# Side-chain changes in a minibinder against a DUF6876 domain-containing protein

Target, a DUF6876 domain-containing protein from Bacteroidota: MRNANHYFGSHNGSENFYCHKPSLILYTDGVKELAEGCSAYWLIDLIISHQCHRDINLERFQVWDLKRVQDNVFTILATDGNHNEVTSQEIPFSDFPYDLATVWLVDGCLMLPSEY

Starting minibinder: MSLKEKILLIIEKAKKSNDEYMQDAYDYLKDYVENYTEKEFHYIKPYVEALYEYLIEDGEDDDEKFFKENFRN

All structures and effects came from computational prediction of each complex and its interface, not from measurement.

## Y28F

Binder Y28, in helix 2, lay against target H20, P22 and D45 and hydrogen-bonded to D45. Changing it to phenylalanine greatly improved predicted binding, and this candidate became the baseline. F28 retained target P22 and D45 without the hydrogen bond, while binder D24 gained contact with target K21, and binder I44 with target S49. The hydroxyl may have cost more to bury than its bond repaid.

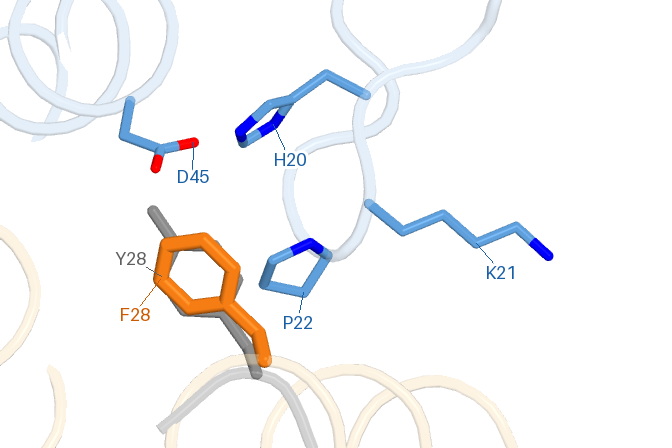
Y28F beside target H20, K21, P22 and D45, with the old side chain gray, the new one orange and target residues blue. Throughout, dashed lines are the polar contacts of just the one model drawn; the text goes by what most predictions agree on, which may be fewer bonds.

## H42N

In helix 3, binder H42 only grazed target Q89. The asparagine candidate was predicted to bind far worse than the baseline. N42 had no persistent partner, the binder shifted, and its I44 lost both packing and a backbone hydrogen bond to target S49. The damage probably reflected this wider displacement.

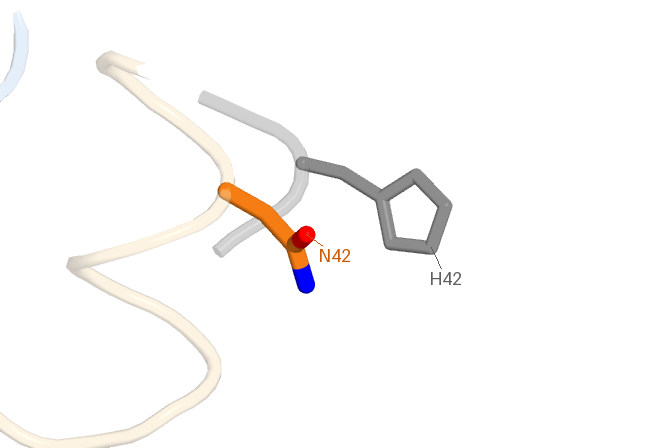
H42N, with no target residue near enough to be drawn.

## A25Y

Tyrosine replaced binder A25, a helix 2 residue in marginal contact with target P22. The predicted effect was strongly negative. The binder could not be placed reliably, so its contacts were unknown, but a large ring plausibly did not fit where a methyl group had sat.

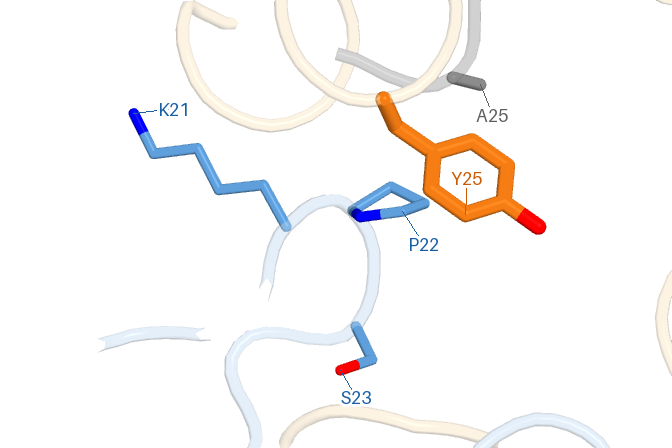
A25Y overlaid on the baseline pose, near target K21, P22 and S23.

## D24Y+F28T+I44T

Three binder residues changed together: D24 had touched target K21 and P22, F28 target P22 and D45, and I44 target D45 and S49. Predicted binding was sharply reduced, and no dependable pose emerged. Two threonines in place of larger hydrophobic residues may have removed too much packing, although this candidate did not separate the effects.

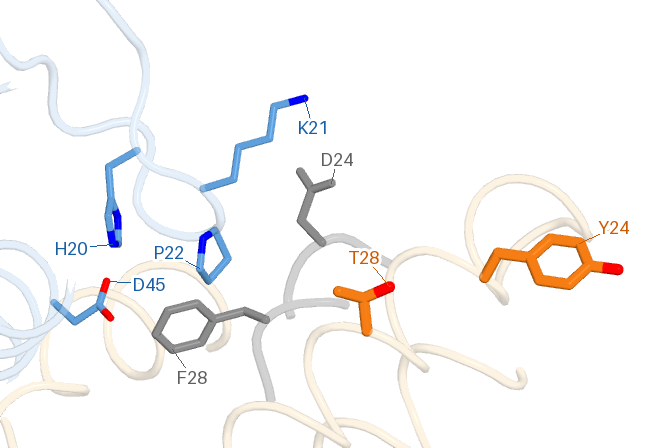
D24Y and F28T overlaid on the baseline pose, with target H20, K21, P22 and D45.

## D24Y

Binder D24, which rested on target K21 and P22 from helix 2, was next changed to tyrosine alone. Predicted binding was essentially unchanged, and the baseline was retained. Y24 touched the same pair, while binder F67 moved from target P22 to S23 and L24. The negative charge therefore seemed dispensable, pointing to one or both threonines as the likelier problem in the preceding candidate.

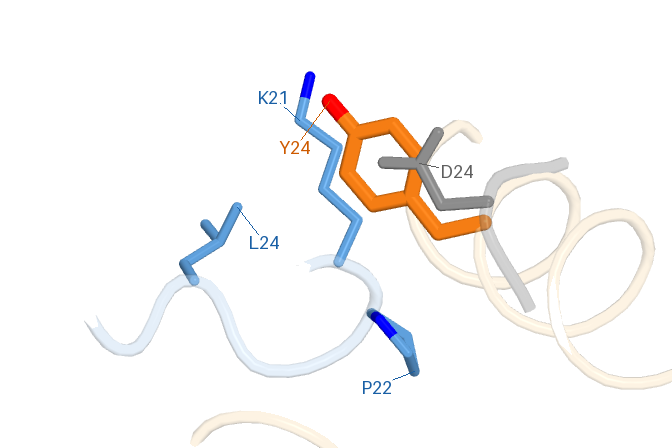
D24Y alongside target K21, P22 and L24.

## A25G

This change removed the methyl group of binder A25, at the edge of target P22. The candidate was predicted to bind far more weakly and had no reliable placement. Glycine may have loosened helix 2 or left a gap. Together with A25Y, the result suggested a need for a small, helix-favoring side chain.

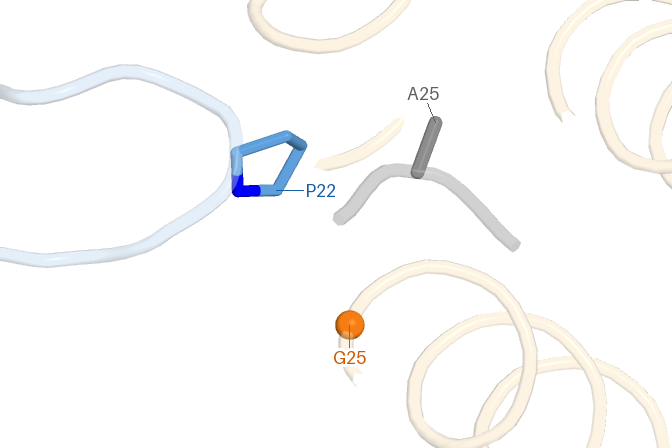
A25G superimposed on the baseline pose, next to target P22.

## F28M

Methionine took the place of binder F28, which covered target P22 and D45. Predicted binding was reduced. M28 reached only target D45, and binder I44 and Y47 both lost their backbone hydrogen bonds to target S49. A flexible hydrophobic chain apparently could not replace a flat ring against the proline.

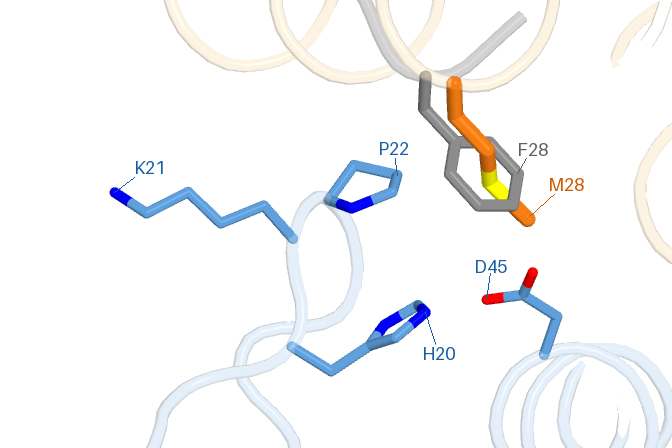
F28M with target H20, K21, P22 and D45.

## Y36V

Binder Y36, in the loop between helices 2 and 3, leaned on target W42. Substituting valine was expected to hurt binding considerably. V36 made no lasting target contact, and a new contact between binder H42 and target P92 did not compensate. Valine was probably too short to reach the tryptophan.

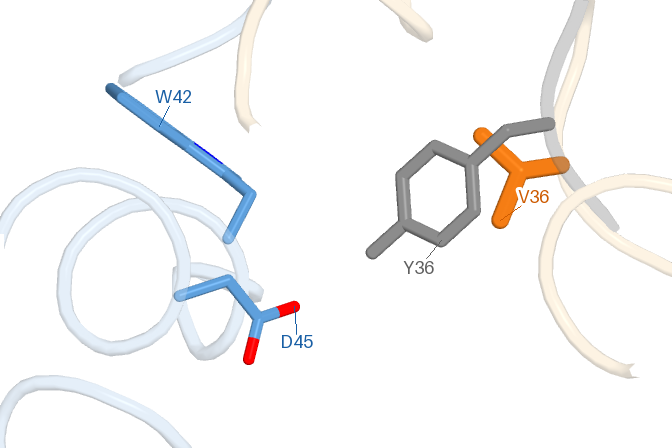
Y36V near target W42 and D45.

## K39Q+H42N+Y47F

These changes all lay in binder helix 3. K39 and H42 had brushed target F93 and Q89, respectively, while Y47 had contacted target P22, S49 and C52, with a backbone hydrogen bond to S49. The candidate was predicted to bind better, and all three changes entered the baseline.

Binder F47 preserved the tyrosine's contacts, Q39 lightly touched target P92 and F93, and N42 stayed near target Q89. Such similar contacts did not explain the gain, and no single change could be credited. H42N had been strongly unfavorable alone, so its effect seemed to depend on context.

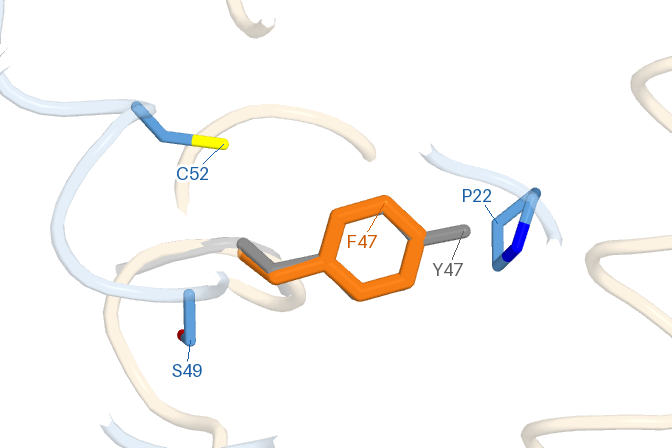
Y47F against target P22, S49 and C52.

## F47Y+D58L+F67Y

Binder F47 sat against target P22, S49 and C52, and binder F67, in helix 4, also met P22. Binder D58, in helix 3, had no regular target partner. Changing all three greatly reduced predicted binding and left the pose uncertain. Two added hydroxyls near target P22, or an exposed leucine, might have been responsible, although earlier baselines had accommodated Y47.

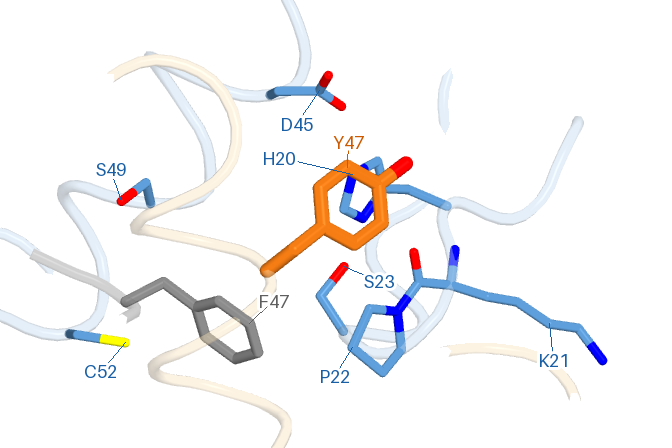
F47Y overlaid on the baseline pose, among target residues including P22, S49 and C52.

## F28Y+P46S+F71W

In the baseline, binder F28 contacted target H20, P22 and D45, and P46 in binder helix 3 contacted target S49, H50 and H53. F71, in the binder's terminal loop, lay among target S23, I25, I48, Q51 and C52. The combined predicted effect was strongly negative.

Binder Y28 hydrogen-bonded to target D45, and W71 to the backbone of target I48, but S46 had only a backbone bond to target S49. The pose moved, and binder F47 lost target P22 and C52. The added polar bonds seemingly did not make up for the lost packing.

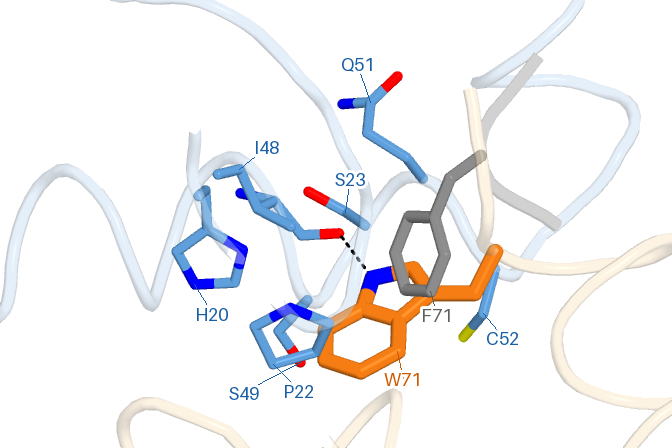
F71W amid target residues including P22, S23, I48, Q51 and C52.

## F28T

Threonine alone was substituted for binder F28, whose ring spanned target H20, P22 and D45. Much weaker binding was predicted, with no trustworthy pose. A short, polar, β-branched residue probably both uncovered the proline and suited helix 2 poorly. This change could have been enough to account for the D24Y+F28T+I44T result.

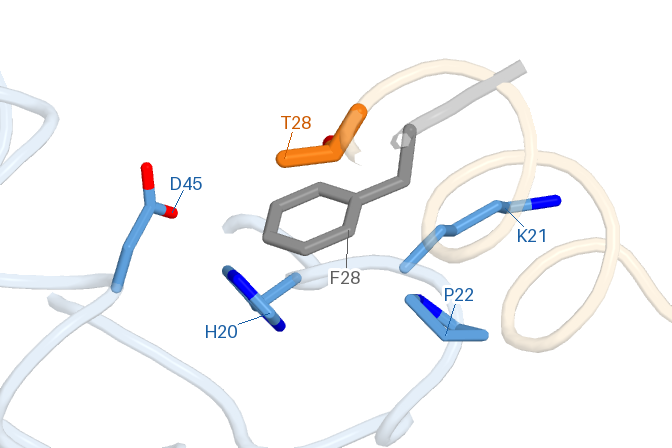
F28T superimposed on the baseline pose, with target H20, K21, P22 and D45.

## F28Y

This candidate returned binder F28, adjoining target H20, P22 and D45, to the starting tyrosine. It was predicted to bind far worse. Y28 again hydrogen-bonded to target D45, and binder Y21 gained a bond to the backbone of target P22, but binder D24 and A25 lost contact with that proline. Accommodating the hydroxyl appeared to disturb the seating of helix 2, consistent with the first candidate.

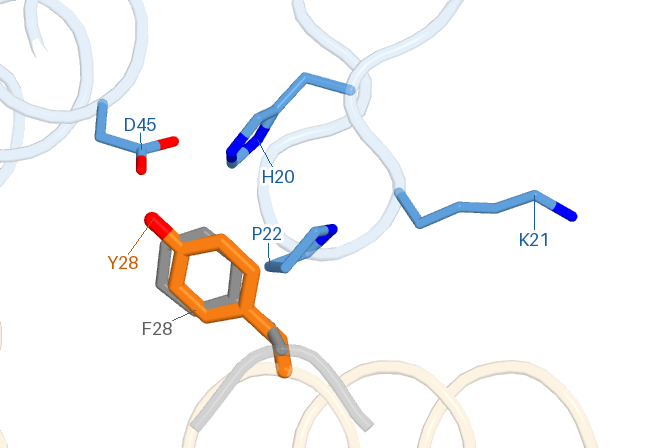
F28Y beside target H20, K21, P22 and D45.

## D63G

Binder D63, in helix 4, had no sustained contact with the target. With glycine there, predicted binding improved, and the change was carried forward. G63 was likewise off the interface, but backbone hydrogen bonds formed between binder N42 and target Q89 and between binder N70 and target N57. Binder Y43 exchanged its bond to the target F93 backbone for contact with target I91. The benefit was presumably indirect, perhaps through a small adjustment of helix 4.

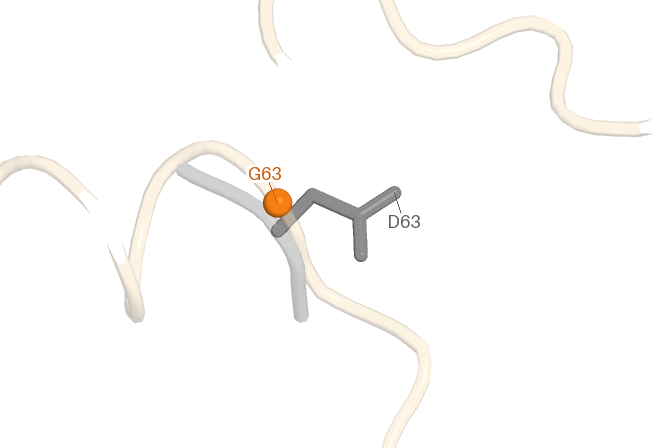
D63G, with no target residue within drawing distance.

## I44V

Binder I44, in helix 3, touched target D45 and made a backbone hydrogen bond to target S49. Shortening it to valine left predicted binding about the same, so I44 was kept. V44 maintained both interactions and also nestled against target S49, suggesting that either branched hydrophobic residue sufficed.

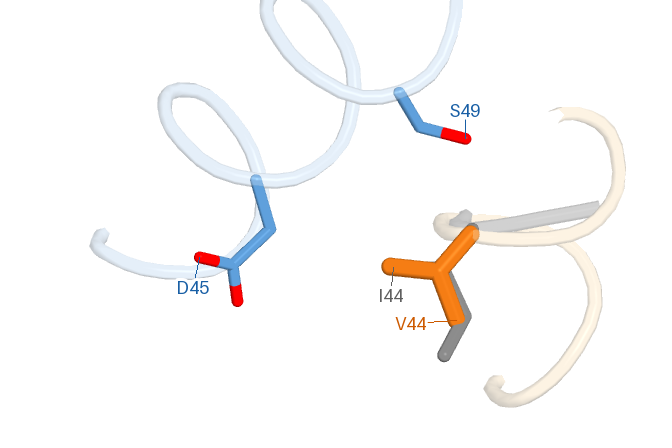
I44V next to target D45 and S49.

## Y21Q+Y32F+F47W

In binder helix 2, Y21 lay on target L24 and Y32 hydrogen-bonded to target D45, while F47 in helix 3 met target P22, S49 and C52. Together, the three changes were expected to hurt binding severely.

Binder W47 kept the same partners, but Q21 only skimmed target P22 and L24, and F32 lost the hydrogen bond and most contact with target D45. The bond between binder N42 and target Q89 also disappeared. The helix 2 losses offered a plausible explanation, though tryptophan's bulk could not be excluded.

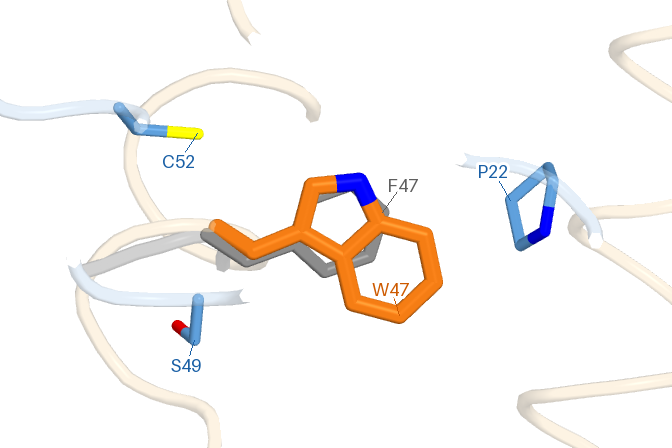
F47W with target P22, S49 and C52.

## F28L+N70I+F71W

Before these changes, binder F28 touched target P22 and D45, and N70 in binder helix 4 touched target C52 and had a backbone bond to target N57. Binder F71 occupied the target patch of S23, I25, I48, Q51 and C52. Predicted binding was greatly reduced.

Binder L28 lost target D45, and I70 lost the bond to target N57. Binder W71 traded target I25 for P22 and added backbone-mediated bonds to target I48 and N57. Loss of the ring at binder position 28 was a likely contributor, given the methionine and threonine results, but none of these changes was tested alone.

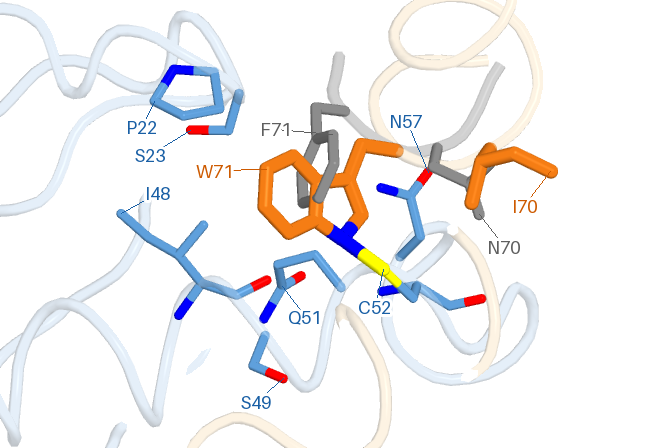
F71W and N70I near target residues including S23, I48, C52 and N57.

## N73T

The binder's last residue, N73, contacted target L24 and hydrogen-bonded to its backbone. The predicted effect of threonine was neutral, and the change was not adopted. T73 touched target G108 instead, suggesting a mobile terminus that contributed little in either location.

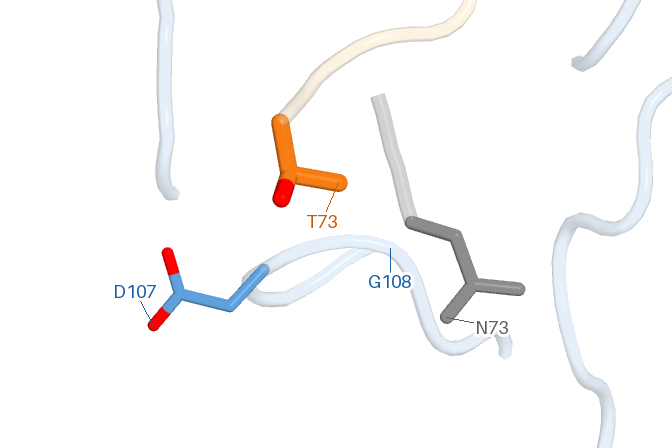
N73T near target D107 and G108, with the baseline binder overlaid on the new pose.

## Final design and predicted preferences

The highest-ranked design carried Y28F+K39Q+H42N+Y47F+D63G and was predicted to bind far more tightly than the start, with a confidently modelled interface.

Final sequence: MSLKEKILLIIEKAKKSNDEYMQDAYDFLKDYVENYTEQEFNYIKPFVEALYEYLIEDGEDDGEKFFKENFRN

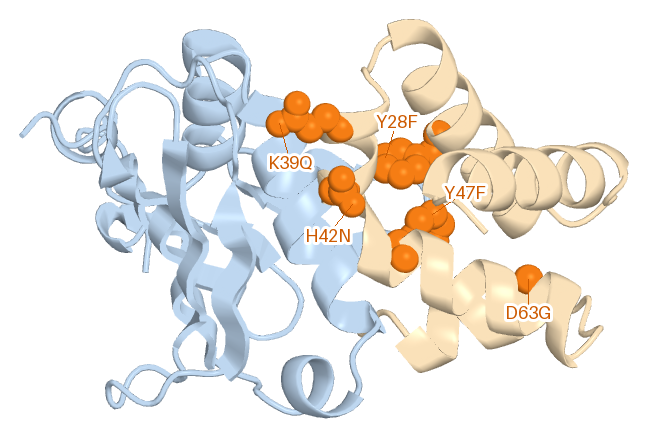
The final complex, with the target pale blue, the binder pale orange and side chains differing from the start shown as orange spheres.

The predictions favored aromatic packing around target P22 and along the target helix from W42 to C52. The clearest preference was for phenylalanine at binder position 28, ahead of tyrosine, methionine and threonine. Binder position 25 favored alanine over both glycine and tyrosine, and position 36 favored tyrosine, which reached target W42, over valine. Binder position 44 accepted isoleucine or valine, and positions 24 and 73 each tolerated the substitution tried.

The modelled interface also rested on binder Y32 bonding to target D45, binder Y43 against target W42, L46 and I91, and binder P46, F47 and F71 around target S49 and C52. Preferences there were less certain, because Y43 was never varied and the others changed only in combinations. Overall, the predictions argued against crowding target P22, shrinking the aromatic residues at binder positions 28 and 36, or giving up close packing for an extra hydrogen bond.